Tuning a minibinder against a peptidase domain

A proline sat just ahead of the target strand that paired with the binder, and two aromatic rings from the binder's second helix rested against it. The target was a peptidase S24/S26A/S26B/S26C domain-containing protein from Gammaproteobacteria, and its partner was a 73-residue minibinder. Every structure and binding outcome here was predicted by computer, not measured.

Target sequence: MSTGDFHDGSACSELEPFALQVLGDSMEPEFPDGCIVIIEPARSCRHGMYIMCLVEDTRWFRQYLNDEHGERLVALNDLYPEIPLEGLDWKVEGIITQRTLLRHQSPTGRRHSKHYEYPEQP

Starting binder: SVMDMIRFASRKLRERGFKDVRIRPRGKDFRVTMFDPDGLFVRMSGPMRPGMTKQDLLDTILEFYDIFYDWMQ

Structure prediction before any mutation:
């Protein structure tokens, strides 16, 4: 059973940002099940970014890490295994730039959005 | 049925002034493309959750639109 968090629903151009509802708990607590993310298309990514990517024909929503331990995808929920990317056919499709908690997920009972800037590191 | 939900949501969105509304099932997901009344192109995707009603689908699409619209501002 795949924990890829997406079913195939996209075959079109990835030039426009889009909204996606998160499925599952693999990216909790930061991205709870049912929250809405905005994804901006991207062809590359940097260490620490939250991304949407394709790995061997399966789409994943994970944090991308690239450091002395190699390139890999990690889930924020530590019950989920890492996905080492070495030797795999993969590509980034987009970067998460906003997460919105719906009313039932928010501590205030109101919709709450968080923006991810990903500042460049010199 | 899934097609009944799609027909209902599409009709309600068109009544609200959205143009070129396309809602397509894709595996266990749905995908929407449309233009809002001012010509803003909107694209979204989400899961077809078990027990989802036709009103649930419409409400989800409108919530995505509000979030997407706010993001664009």
């Amino acid at each position: 059973m795949s924990t890829g968090d997406f079913h195939d629903g996209s075959a079109c151009s990835e030039l426009e940002p889009f909204a996606l509802q998160v499925l599952g708990d693999s990216m909790e607590p930061e991205f709870p099940d049912g929250c809405i993310v905005i994804i901006e298309p991207a062809r590359s990514c940097r260490h620490g970014m939250y991304i949407m990517c394709l790995v061997e024909d399966t789409r994943w929503f994970r944090q991308y890490l690239n450091d002395e331990h190699g390139e890999r995808l990690v889930a924020l929920n530590d019950l989920y295994p890492e996905i080492p990317l070495e030797g795999l056919d993969w590509k980034v499709e987009g970067i998460i730039t906003q997460r919105t908690l719906l009313r039932h997920q928010s501590p205030t009972g109101r919709r709450h959005s968080k923006h991810y800037e990903y500042p460049e590191q010199p | 049925s899934v097609m009944d939900m799609i027909r209902f949501a599409s009709r309600k969105l068109r009544e609200r002034g959205f143009k070129d509304v396309r809602i397509r099932p894709r595996g266990k997901d749905f995908r929407v493309t449309m233009f809002d009344p001012d010509g803003l192109f909107v694209r979204m995707s989400g899961p077809m959750r078990p027990g989802m009603t036709k009103q649930d689908l419409l409400d989800t699409i409108l919530e995505f639109y509000d979030i997407f619209y706010d993001w664009m501002q």

At the start, the binder's third strand made backbone hydrogen bonds with target Ala19 and Gln21, while its second helix covered target Pro17, Ile36 and Ile38. Each candidate was made by mutating the running best binder and was compared with it.

Candidate 1. M44L replaced a third-strand methionine that rested against target Ala19. With leucine in place, the binder was predicted to bind more loosely, and methionine stayed. No reliable bound arrangement emerged, so it was only a guess that branched leucine fitted less well than flexible methionine.

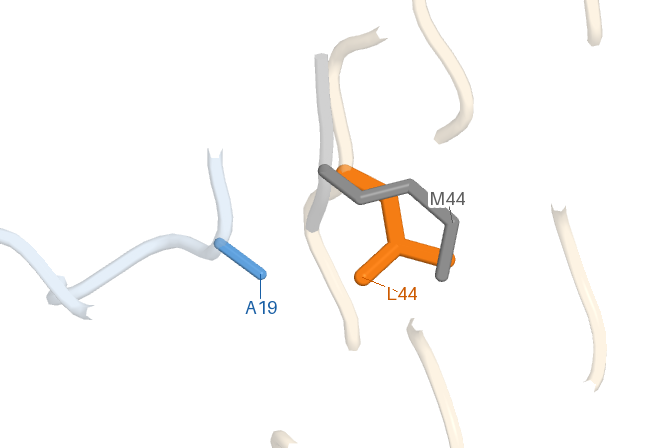
M44L beside target Ala19, with the old side chain gray, the new one orange and the target blue. In every panel, a dashed line is a polar contact in that particular model; the text goes by what most predictions agree on, which may be fewer bonds.

Candidate 2. S45Y and W71Y came together. Binder Ser45 made the backbone bonds to target Ala19 and Gln21, and Trp71, on the binder's second helix, touched target Pro17, Ile38, Glu40 and Gln98. Predicted binding went up sharply, and both mutations were carried forward. Tyr45 kept the strand pairing and added packing against target Phe18 and Leu20, while Tyr71 hydrogen-bonded to target Glu40 and Thr97. Either could have helped, and this candidate could not divide the credit.

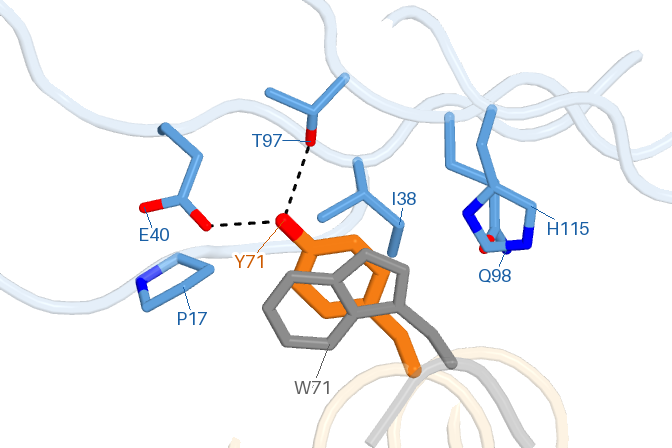
W71Y among target Pro17, Ile38, Glu40, Thr97 and Gln98.

Candidate 3. E63V altered a second-helix glutamate that lay against target Leu102. The binder's modelled grip stayed about as it was, and the mutation was left behind. Valine only grazed target Leu102 and Arg111, suggesting that the glutamate's contact contributed little.

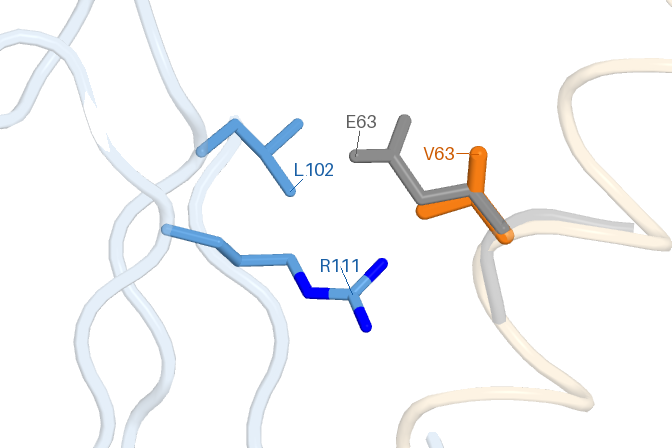
E63V near target Leu102 and Arg111.

Candidate 4. R24K changed a first-strand arginine that brushed target Asp8, and Y71R replaced the tyrosine bonded to target Glu40 and Thr97. Relative to the running best, the pair was predicted to strongly disfavor complex formation and was dropped. Lys24 made no lasting contact. Arg71 still reached target Ile38 and Gln98 but lost the hydrogen bonds and the packing against target Pro17, making it the likelier cause, though it was not tested alone.

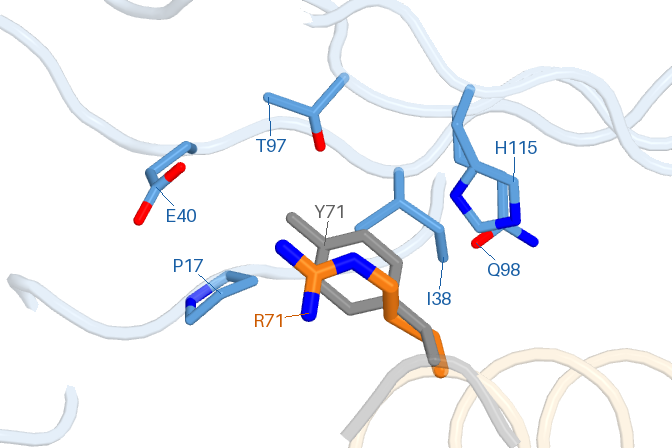
Y71R among target Pro17, Ile38, Glu40, Thr97 and Gln98.

Candidate 5. D29Y replaced a second-strand aspartate that hardly reached target Asp5. Computed association was favored over the running best, and Tyr29 was kept. It lay against target Leu20 and Leu23 and hydrogen-bonded to the backbone of target Gln21, while binder Lys28 also met Leu23. A broad ring probably suited these greasy leucines better than a short, charged side chain.

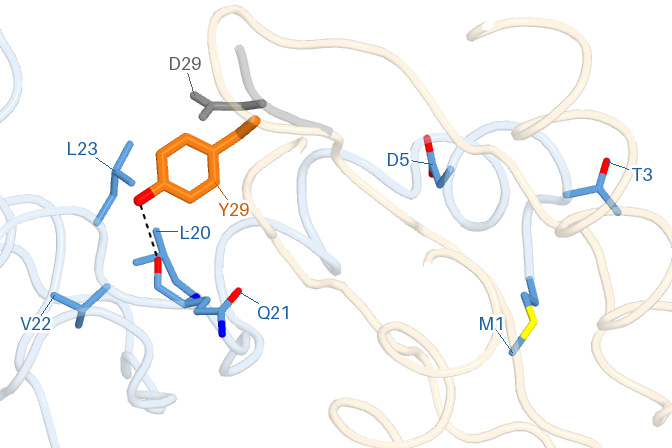
D29Y with target Asp5, Leu20, Gln21 and Leu23.

Candidate 6. Y29F removed the hydroxyl from that tyrosine, which contacted target Leu20, Gln21 and Leu23. According to the prediction, the binder was no better or worse at holding the target, so tyrosine remained. Phenylalanine kept only the Leu23 contact, and binder Arg43 gained a salt bridge to target Asp8. The ring apparently mattered more than the hydrogen bond.

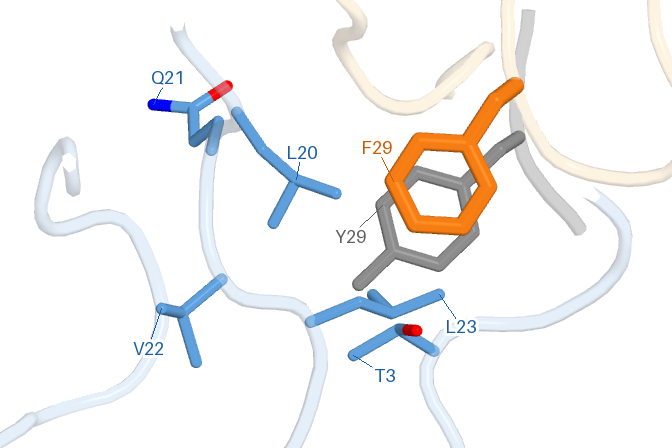
Y29F with target Leu20, Gln21 and Leu23.

Candidate 7. E63R and F64W changed neighbors on the second helix, where the glutamate touched target Leu102 and the phenylalanine touched target Gln21 and Ile36. The variant was predicted to bind much more loosely and was set aside. Trp64 kept the same partners, while Arg63 only skimmed target Leu102 and Arg111. Crowding by tryptophan or repulsion between the arginines could have been responsible.

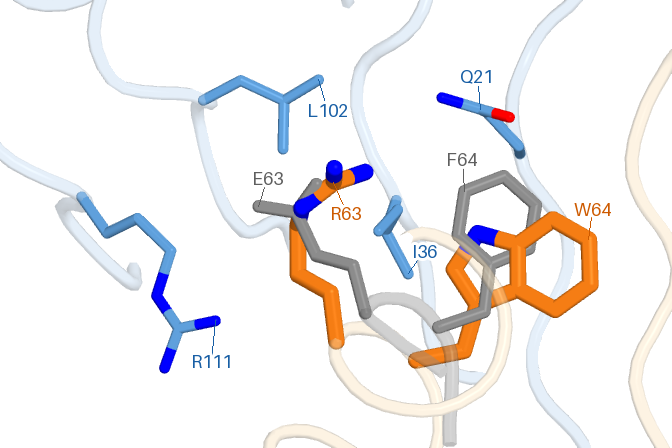
E63R and F64W near target Gln21, Ile36, Leu102 and Arg111.

Candidate 8. Y45V shortened the third-strand side chain that covered target Phe18 and Leu20. Predicted binding went down steeply, and tyrosine stayed. Valine preserved the backbone pairing and the Leu20 contact but seemed too short to reach Phe18. Nearby, binder Lys28 left target Leu23, and binder Tyr29 lost its hydrogen bond.

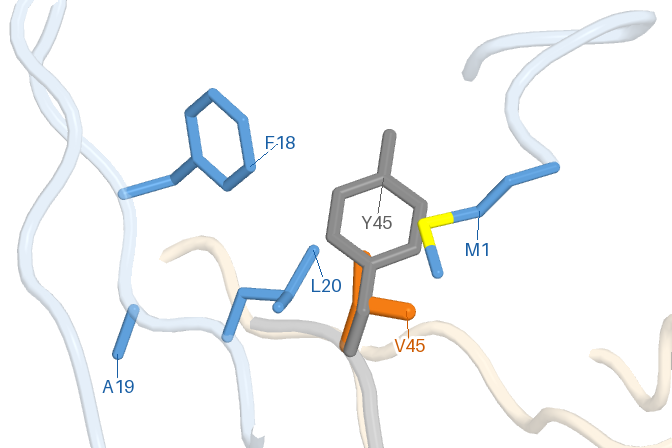
Y45V beside target Phe18, Ala19 and Leu20.

Candidate 9. R49H altered a loop arginine in faint contact with target Gln21 through Leu23, Asp33 and Gly34. The computed grip was essentially unchanged, and arginine was retained. Histidine merely brushed Gln21, and there had probably been little to lose.

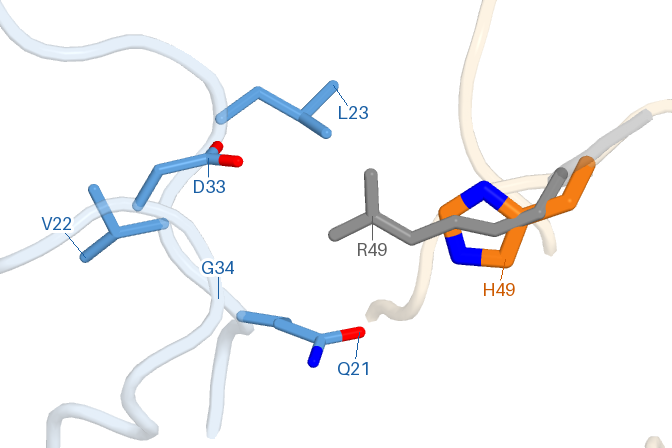
R49H near target Gln21, Val22, Leu23, Asp33 and Gly34.

Candidate 10. M72Y replaced a methionine that leaned on target Pro17 from the end of the second helix. In the model, it seemed to disfavor complex formation, and it was not kept. Tyrosine still touched Pro17 and even added a hydrogen bond to target Glu16, so the contacts did not explain the loss.

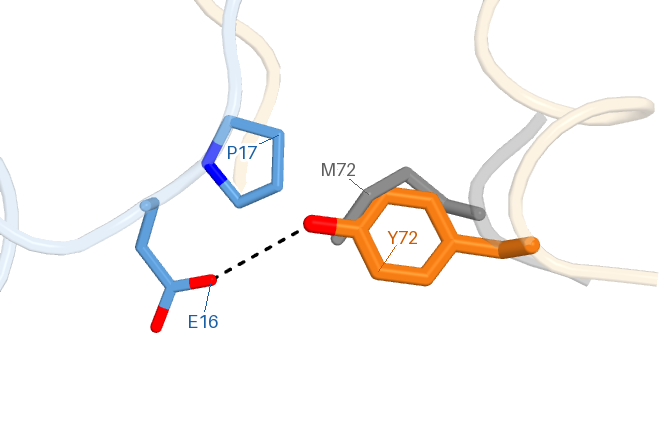
M72Y beside target Glu16 and Pro17.

Candidate 11. G46V added a side chain to a third-strand glycine that scarcely met target Gln21. Predicted association was favored over the running best, and Val46 was carried forward. It made no consistent contact with the target. Valine suits strands much better than glycine does, so it may have steadied the binder's pairing edge.

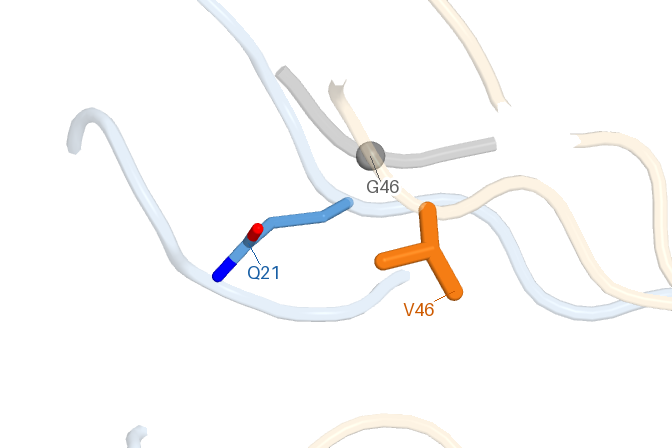
G46V near target Gln21.

Candidate 12. Y71W restored tryptophan in place of the tyrosine that packed against target Pro17 and Ile38 and bonded to target Glu40 and Thr97. The prediction made the binder far worse at holding the target, so Tyr71 stayed. Tryptophan kept much of the packing and a bond to Thr97, but not the bond to Glu40, and binder Phe68 and Met72 lost contact with target Phe18 and Pro17, respectively. Tyrosine's advantage, now isolated, plausibly lay in its smaller ring and well-placed hydroxyl.

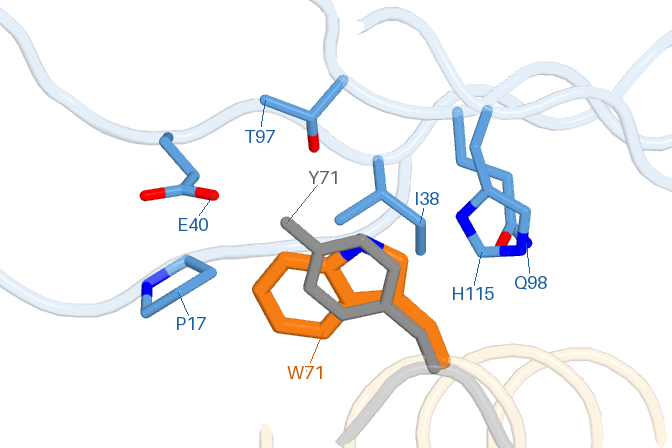
Y71W among target Pro17, Ile38, Glu40, Thr97 and Gln98.

Candidate 13. R26E reversed the charge of a first-strand arginine that grazed target His7 and Asp8. The variant was expected to bind about as before and was not adopted. Glutamate packed against target Phe6 and His7 and bonded to the His7 backbone, but these peripheral contacts apparently added little.

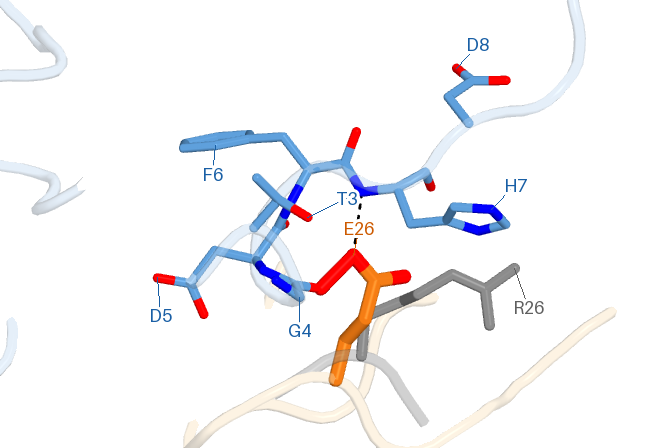
R26E with target Phe6, His7 and Asp8.

Candidate 14. R43Q replaced a third-strand arginine that formed a salt bridge with target Asp8, touched target Phe18 and bonded to the target backbone at Ser13, Glu16 and Ala19. Predicted binding stayed put, and arginine remained. Glutamine gave up the Asp8 and Glu16 interactions while keeping the rest, which suggested that the charge was dispensable.

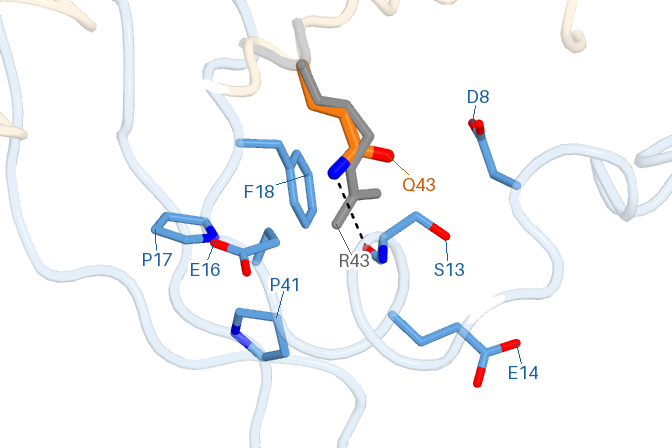
R43Q with target Asp8, Ser13, Glu16 and Phe18.

Candidate 15. K28L altered a loop lysine resting on target Leu23. The modelled grip held roughly steady, and lysine stayed. Leucine made the same contact, so the lysine's carbon chain was probably already doing that job.

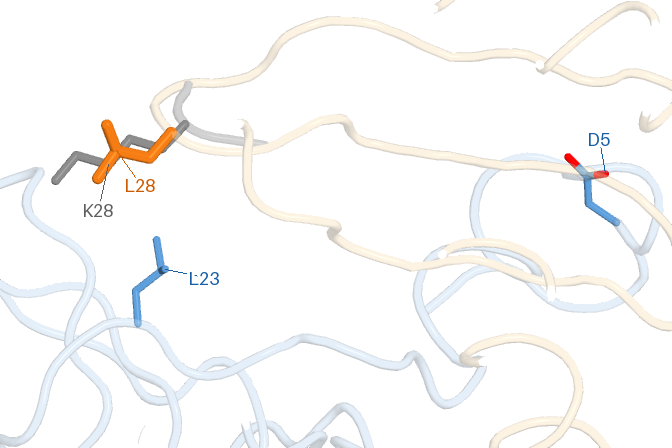
K28L near target Asp5 and Leu23.

Candidate 16. R31V replaced a second-strand arginine that lay against target Asp8. It seemed to leave computed complex formation unaffected and was not carried forward. Valine had no persistent target contact, another hint that Asp8 offered the binder little.

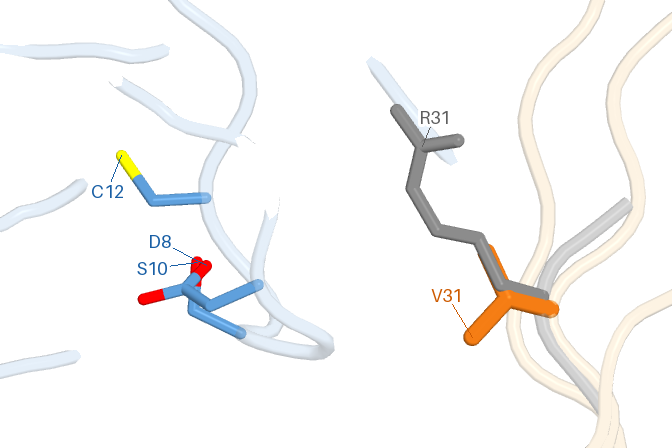
R31V near target Asp8, Ser10 and Cys12.

Candidate 17. Y45I replaced the tyrosine that by then touched target Phe6, Phe18 and Leu20. Predicted association was strongly disfavored relative to the running best, and the mutation was dropped. Isoleucine reached Phe18 and Leu20 but lost Phe6 and the backbone bond to target Gln21, and binder Lys28 and Tyr29 shed contacts too. As with valine, branching next to the backbone may have disturbed the local fit.

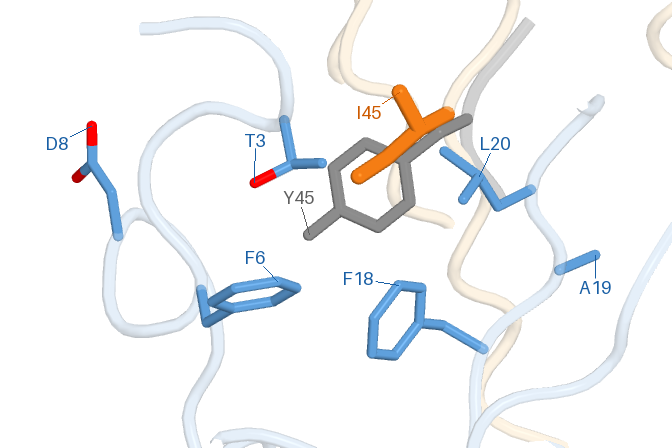
Y45I beside target Phe6, Phe18, Ala19 and Leu20.

Candidate 18. Y45M put a flexible chain in place of the same ring, against target Phe6, Phe18 and Leu20. According to the prediction, the binder was worse at holding the target, and tyrosine again stayed. Methionine lost Phe6 but kept the other packing and the backbone pairing. The setback was smaller than with valine or isoleucine, perhaps because a long, unbranched chain partly imitated the ring.

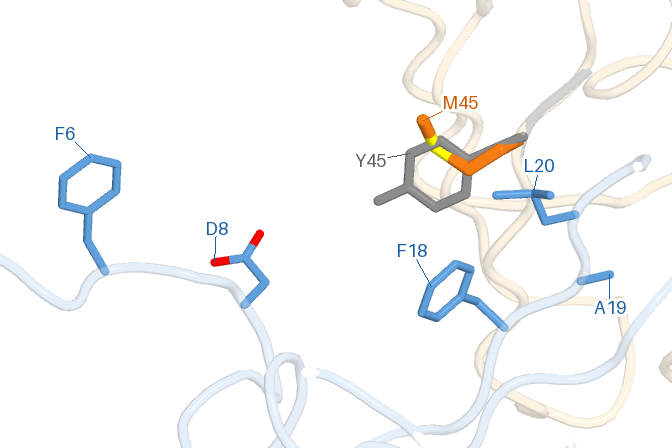
Y45M beside target Phe6, Phe18, Ala19 and Leu20.

Candidate 19. F64I trimmed the second-helix phenylalanine that touched target Gln21 and Ile36. The binder was predicted to bind more tightly, and Ile64 was kept. It packed against Ile36 alone. Binder Arg49 gained a salt bridge to target Asp33 and a bond to the backbone of target Val22, and binder Glu63 met target Leu102, although binder Tyr29 lost its hydrogen bond. The smaller side chain may have let the surfaces settle together.

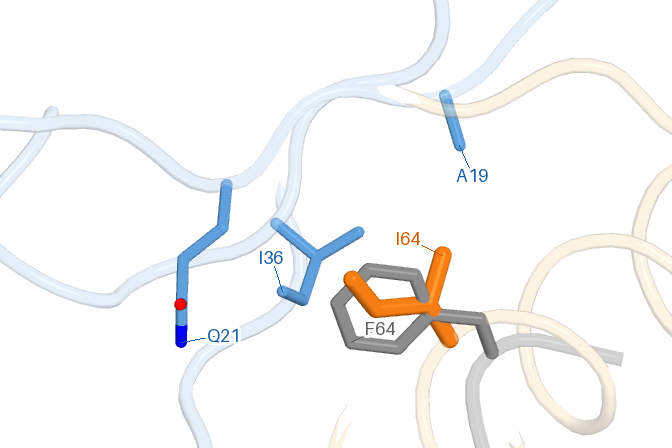
F64I with target Ala19, Gln21 and Ile36.

Candidate 19 was the best design overall. It carried D29Y, S45Y, G46V, F64I and W71Y, had a confidently modelled interface, and was predicted to bind far better than the start.

Final binder: SVMDMIRFASRKLRERGFKDVRIRPRGKYFRVTMFDPDGLFVRMYVPMRPGMTKQDLLDTILEIYDIFYDYMQ

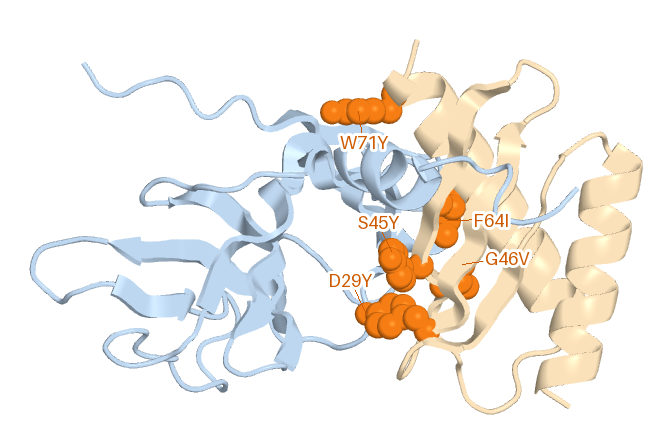
The final complex, with the target pale blue, the binder pale orange and the side chains that differ from the start as orange spheres.

The predictions favored a binder strand paired with target Ala19 and Gln21, with methionine over leucine at binder position 44, tyrosine at 45 to cover target Phe18 and Leu20, and valine over glycine at 46. Beside that strand, they favored an aromatic ring at binder position 29, against target Leu23. On the binder's helix, they preferred compact isoleucine at 64 against target Ile36, tyrosine at 71 to bond with target Glu40 and Thr97, and methionine at 72 beside target Pro17.

Single swaps of charged residues at binder positions 26, 28, 31, 43, 49 and 63 made little computed difference. The choices to avoid, as modelled, were nonaromatic replacements at 45, especially valine and isoleucine, tryptophan and probably arginine at 71, tyrosine at 72, and the combination of Arg63 with Trp64.